Side-chain swaps in a minibinder designed against 3-hydroxyanthranilate 3,4-dioxygenase

Target, from Alphaproteobacteria: MSKTQALEQTATEAGQKPAAFNLMKWIDENADRLRPPTAAHTIFKLDDFMITVVGGPNRRTDYHVNPTEEFFFQLKGNMTLRIQHEGKPHDVVIGEGSIYTLPADVPHSPMRSENTVGLIVERIRKAGQLDTHRWYCQSCNHVLFEKTVQIEVIERDMPPVFDAYYSKPDNQVCSSCGHVNPGRPPAK

Starting binder, 66 residues: MMNMEELYEYMEILKPFVDKYGLEDQKKLSDKLAEDLKNASEDDLPELIRQISDLKAQAMWTFFNQ

Predicted complex (target, then binder):
Amino acid sequence: MSKTQALEQTATEAGQKPAAFNLMKWIDENADRLRPPTAAHTIFKLDDFMITVVGGPNRRTDYHVNPTEEFFFQLKGNMTLRIQHEGKPHDVVIGEGSIYTLPADVPHSPMRSENTVGLIVERIRKAGQLDTHRWYCQSCNHVLFEKTVQIEVIERDMPPVFDAYYSKPDNQVCSSCGHVNPGRPPAK
Amino acid sequence: MMNMEELYEYMEILKPFVDKYGLEDQKKLSDKLAEDLKNASEDDLPELIRQISDLKAQAMWTFFNQ
């Protein structure tokens, strides 16, 4: 499978038989790489889906609108997935050992604490399946900014979205209630 | 596992991202890894994959999650 291009996959020498990947062993051996600045690692990228291991903490405030379903499994510690439900923020606590299946097109923002480890499975996007990143006012939930993008390569396609939001201070000022929302978090 | 060609193609995507958005130490590491890859043999591949994966993870975290 040419699509097993995840950087984290171990090299397979010629002549070796197919083998299972011991995810928990990898997590134990790589605990130091599951926190900032190396918090997220795509372990498998297949034809139809990819599997990512994610640690915490994070400080992003955007919501992601994925045109495909997502699967969450908390391997260590709890996370909170904030979603937009019927026009209001709603917090889904995903406890250690718990799974959560997120429908397509539900705006969501993961909130991850230090020393937590989660697994995410999501679809590889086909052409025409577009992702949206959206910021909501923390005071009144009015939409501050959104941008929709075809994601083929995250490192190329996503940075302009975040630059568009953060580069103009007026984007952080709610046009509905006047609240000044957070700008780009400080580095480190 | 990525082969040498796939890793080289990926570095051509990662390096411009790091050059534009990365911290200074990330840019230096990116330059070093690009040079190491030019001189690499297949025996070097597993360690290069590990190092490039770490650069990706830290540069993306710096830019997106901070």

The site comprised the target's N-terminal tail around L7, the R33–T42 stretch, the P57–R60 loop, a helical patch spanning I154–D163 and the C-terminal tail. The binder met it mainly through helices 1 and 3. All structures and binding outcomes here were computed, and none were measured. Swaps always refer to the binder, and each mutant was built on the current lead, initially the starting design.

The first mutant combined F17N and F64L. F17 had rested on target E155 and P159, and F64 on target R60, M158, P159 and F162. Predicted binding was indistinguishable from that of the current lead, which was retained. Both new residues lost target P159, but L64 kept its other neighbours and N17 reached target R156, which may have limited the cost.

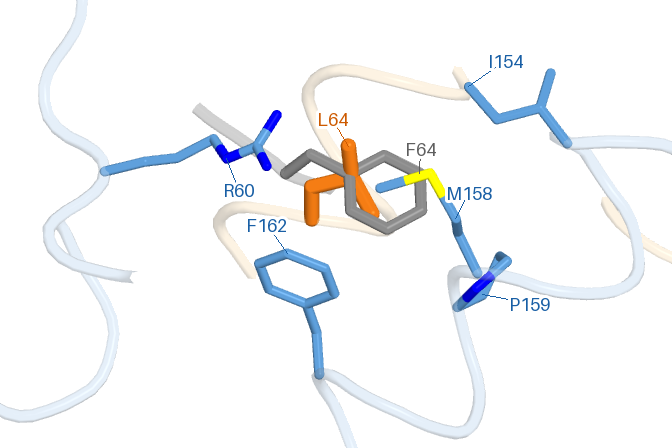
F64L beside target R60, M158, P159 and F162, with the old side chain gray, the new one orange and target residues blue. Throughout, dashed lines are the polar contacts of just the one model drawn; only those that persist from model to model count as bonds in the text.

S53E and A57S altered helix 3, where S53 had touched target L7 and hydrogen-bonded to target E8, and A57 had touched target T38. The pair made the binder bind better in the model, and it became the current lead. E53 formed a salt bridge with target R33 and a hydrogen bond to target H41, while S57 bonded to the target's A40 backbone. These links probably outweighed the repulsion between E53 and target E8.

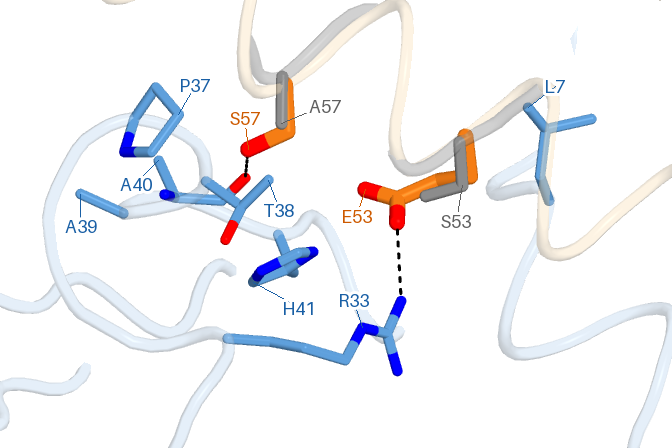
S53E and A57S with target R33, T38, A40 and H41.

E9D was paired with Q58N. E9 had no stable target contact, whereas Q58 lay against target P37 and shared a backbone-to-backbone hydrogen bond with it. Predicted binding worsened. N58 still touched the proline but lost the bond, suggesting that the shorter side chain seated the helix differently.

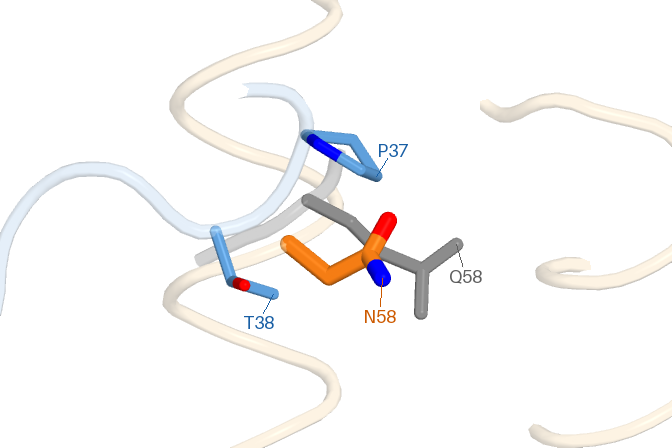
Q58N with target P37 and T38.

E6L and S57A replaced a glutamate that lacked steady contact in the current lead and the serine bonded to target A40. This form was predicted to perform worse. The binder shifted, and its Y10 lost target E155. Alanine has no hydroxyl to offer the A40 backbone, a plausible cause, although E6L may have contributed.

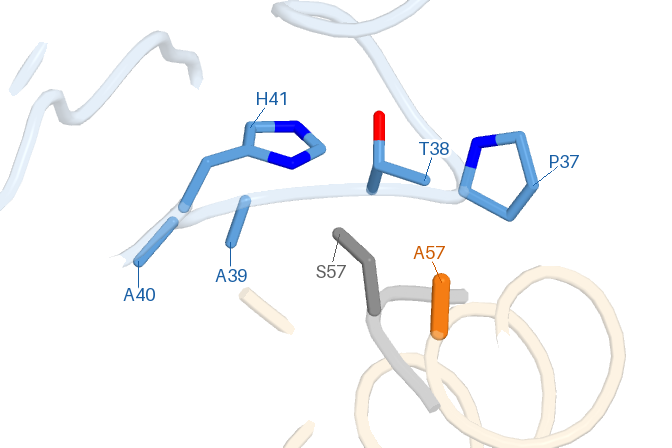
S57A with target T38, A39 and A40.

In the I52F, E53L mutant, the swaps removed an isoleucine that grazed target L7 and the glutamate linked to target R33 and H41. Modelled binding was inferior. F52 found no lasting partner, and L53 only brushed target L7. Hydrophobic bulk apparently could not replace the polar links.

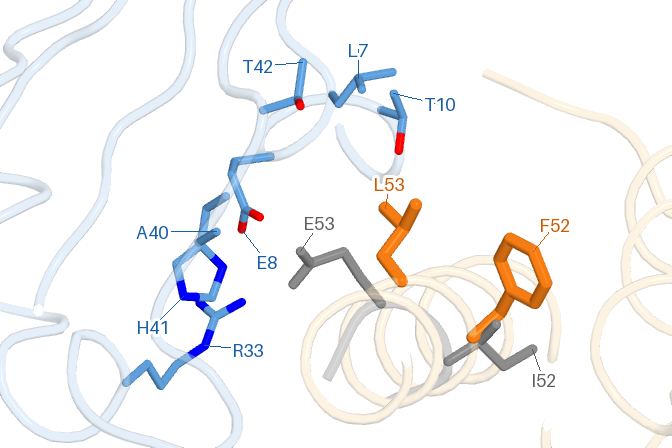
E53L and I52F with target L7, R33 and H41.

D43E, away from the interface, accompanied Q58D at the contact with target P37. Together they made the binder bind worse by prediction. Like asparagine, D58 touched the proline without keeping the backbone bond, again suggesting that a short side chain suited this position poorly.

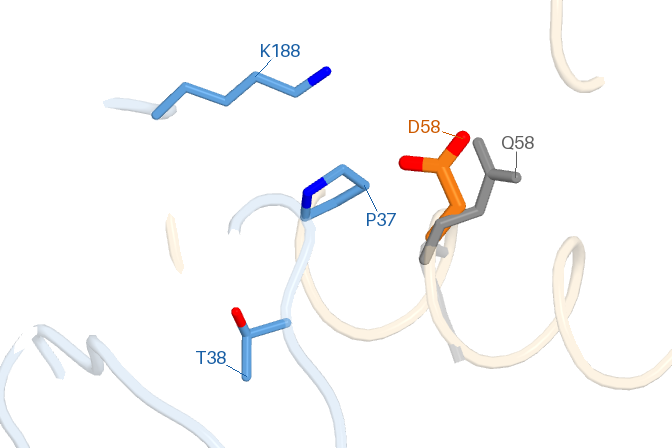
Q58D with target P37, T38 and K188.

Y10E, D54V and S57E changed three hydrogen-bonding or charged contacts, those with target E155, R33 and A40, respectively. Computed binding held, and the current lead was kept. E10 faced the like charge of target E155, and V54 gave up the salt bridge. However, E57 paired with target R33 and bonded to target H41, perhaps offsetting those losses.

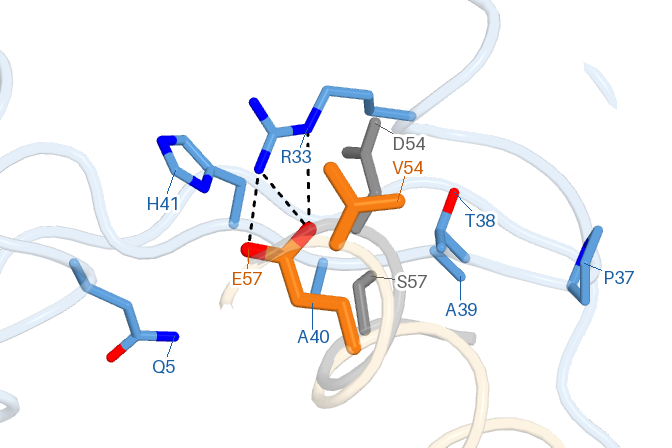
S57E and D54V with target R33, T38 and H41.

F17W and F64Y enlarged two rings, the first lying on target E155 and P159 and the second on target R60, M158 and F162. This form was expected to perform far worse than the current lead. Both kept their neighbours, and W17 added a bond to the target's E155 backbone, so the contacts did not explain the size of the drop. A hydroxyl at 64 may have been unwelcome on this largely nonpolar patch.

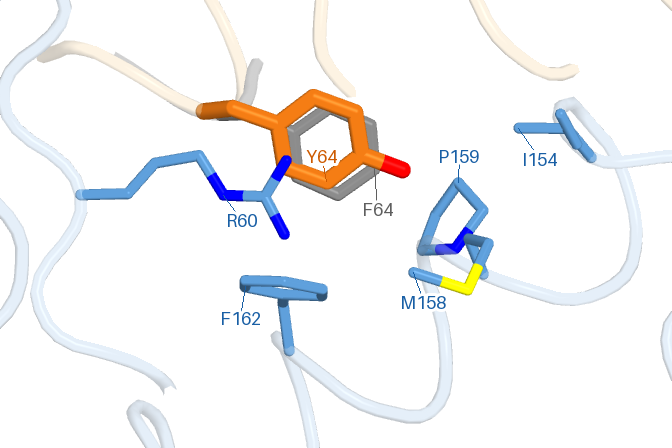
F64Y with target R60, M158 and F162.

S57Y, T62S and Q66F were introduced together. S57 had bonded to target A40, T62 had no steady partner, and Q66 only skimmed target R59 and the target's C-terminal tail. Predicted binding was superior, and the mutant became the current lead. Y57 spread over target T38, A40 and H41 and bonded to the target's T42 backbone. S62 met target A187, and F66 settled on target R60 and M158. The added packing probably helped, though no swap could be credited alone.

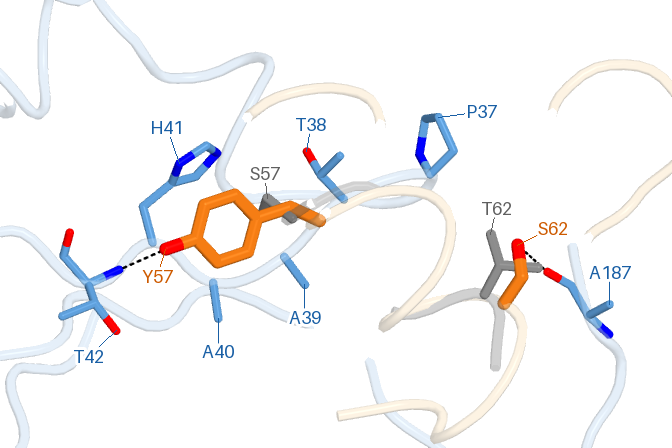
S57Y and T62S with target T38, A40, H41, T42 and A187.

D54E and F64L altered the salt bridge to target R33 and the ring now lying on target I154, M158, P159 and F162. The model had this pair binding worse. E54 preserved the bridge, but L64 lost target I154 and P159 while picking up R60. Leucine had been tolerated in the first mutant, so any cost of its smaller surface seemed to depend on context.

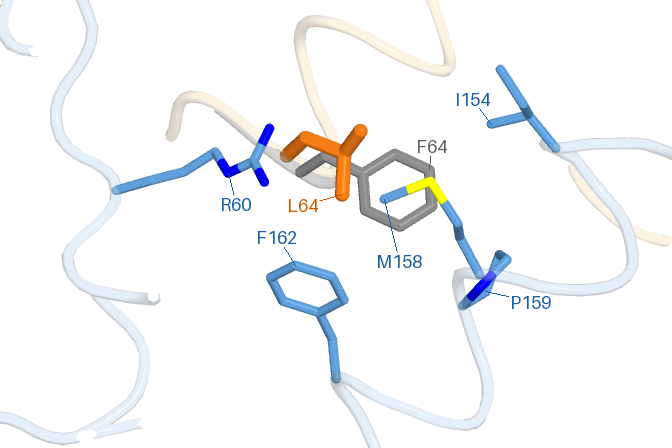
F64L with target R60, I154, M158, P159 and F162.

Y10R, P46E and Y57E replaced the tyrosine bonded to target E155, a proline without target contact and the tyrosine bonded to target T42. Predicted binding worsened sharply. Despite its complementary charge, R10 made no stable contact. E57 touched target T38 and H41 but lacked the salt bridge and hydrogen bond it had formed earlier, so this time little seemed to compensate for the losses.

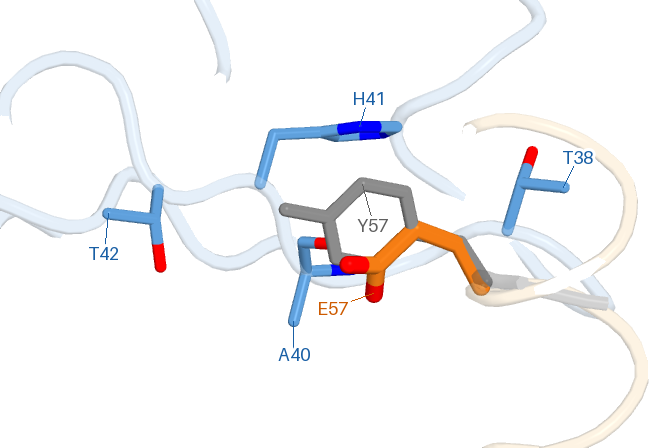
Y57E with target T38, A40, H41 and T42.

Y57A and F66Q removed the rings resting on the target's T38–T42 stretch and on its R60 and M158. This form fell below the current lead in predicted binding. A57 retained only target T38, and Q66 made just glancing contacts. Both the missing backbone bond and the reduced packing were likely contributors.

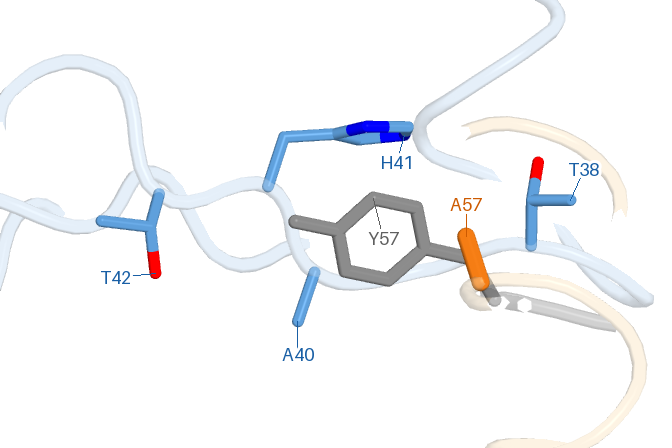
Y57A with target T38, A40, H41 and T42.

Y57S was combined with F63I, at a ring that had touched target P159, F162 and R184. Modelled binding was superior, and this mutant became the current lead. S57 restored the bond to the target's A40 backbone, and I63 lost the ring's packing but made a backbone hydrogen bond to target R184. Binder I49 gained contact with target L7 and E8. Smaller side chains may have let helix 3 seat better, and the tyrosine at 57 had evidently been dispensable.

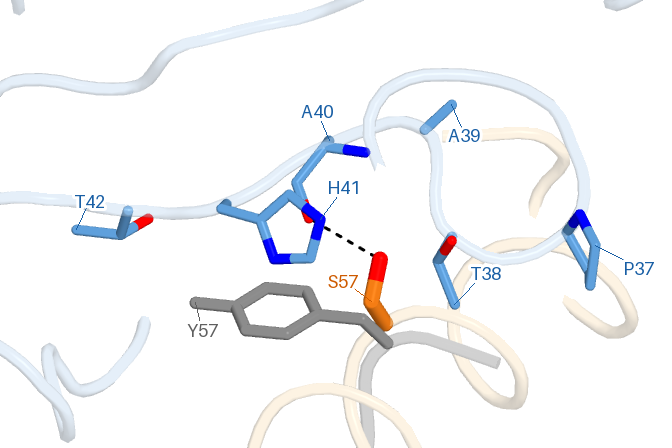
Y57S with target T38, A40, H41 and T42.

L7Y and Y21K changed the binder's L7, which grazed the target's own L7, and a tyrosine resting on target P159. They made the binder bind far worse in the model. No reliable bound arrangement emerged, so new contacts could not be assigned. Either the lost ring–proline contact or a disturbance of the binder's fold could have been responsible.

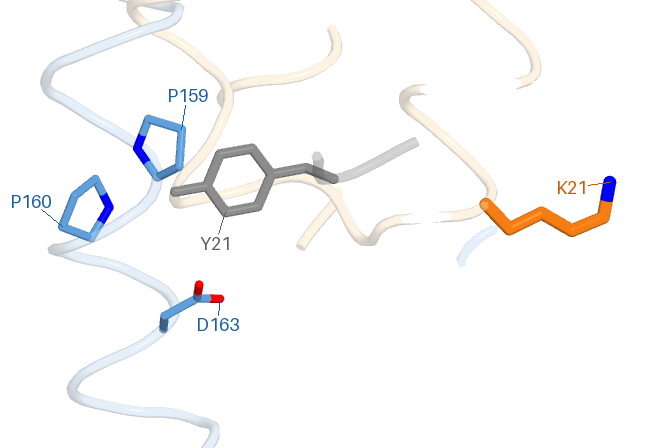
Y21K, laid onto the earlier design's pose, with target P159, P160 and D163.

L29E, Q58H and F66Q affected a helix 2 leucine outside the interface, the glutamine at target P37 and the ring now against target R60, I154 and F162. Computed binding worsened greatly. H58 kept the backbone bond, but Q66 merely brushed target R59. Loss of the terminal ring was a likely factor, and a charge at 29 might also have unsettled the helical bundle.

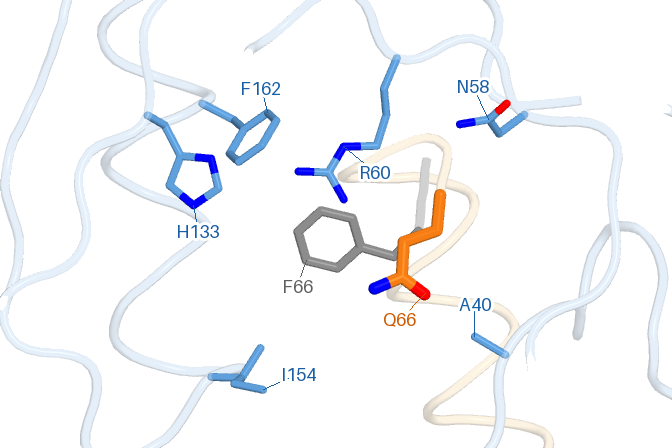
F66Q with target R60, I154 and F162.

K56G was paired with F66Q. K56 had hydrogen-bonded to target T4 and the target's Q5 backbone, while F66 covered target R60, I154 and F162. This form was predicted to perform far worse than the current lead. G56 made no steady contact, Q66 made only faint ones, and binder M2 and Y10 lost target L7. Both ends of the interface appeared to loosen, and glycine may also have weakened the helix.

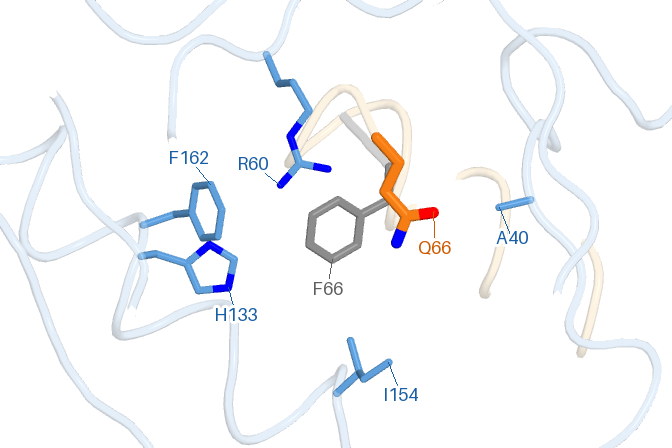
F66Q with target A40, R60, I154 and F162.

The best design overall carried S53E, A57S, T62S, F63I and Q66F. It was predicted to bind far better than the start, with a confidently modelled interface.

Final binder: MMNMEELYEYMEILKPFVDKYGLEDQKKLSDKLAEDLKNASEDDLPELIRQIEDLKSQAMWSIFNF

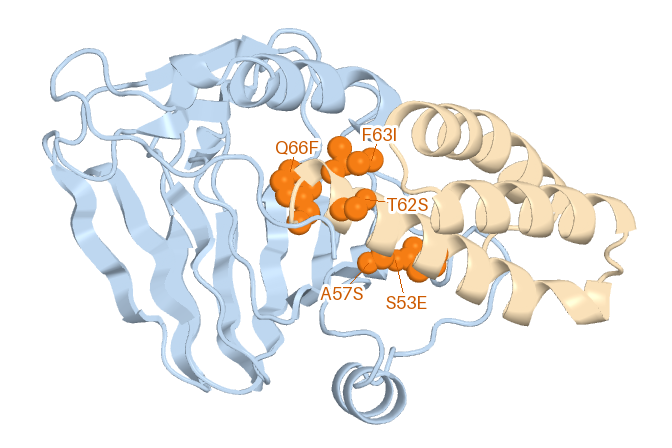
The final complex, with the target pale blue, the binder pale orange and side chains differing from the start as orange spheres.

Although most swaps were tested only in combination, the predictions favored phenylalanines at binder positions 64 and 66, covering target R60 and the nonpolar I154, M158, P159 and F162. Isoleucine served at 63 and serine at 62. Along the target's R33–T42 stretch, they favored polar partners: glutamate at 53 for H41, a hydroxyl at 57 for the backbone, and glutamine at 58 against P37. The best design also kept D54 paired with target R33, W61 on target P36 and P37, K56 bonded to the target's N-terminal tail, and Y10, F17 and Y21 along target E155 and P159. Changes to avoid, judging from the disfavored mutants, were leucine at 53, glycine at 56, alanine at 57, asparagine or aspartate at 58, a return to glutamine at 66, and the pairs F17W with F64Y and L7Y with Y21K.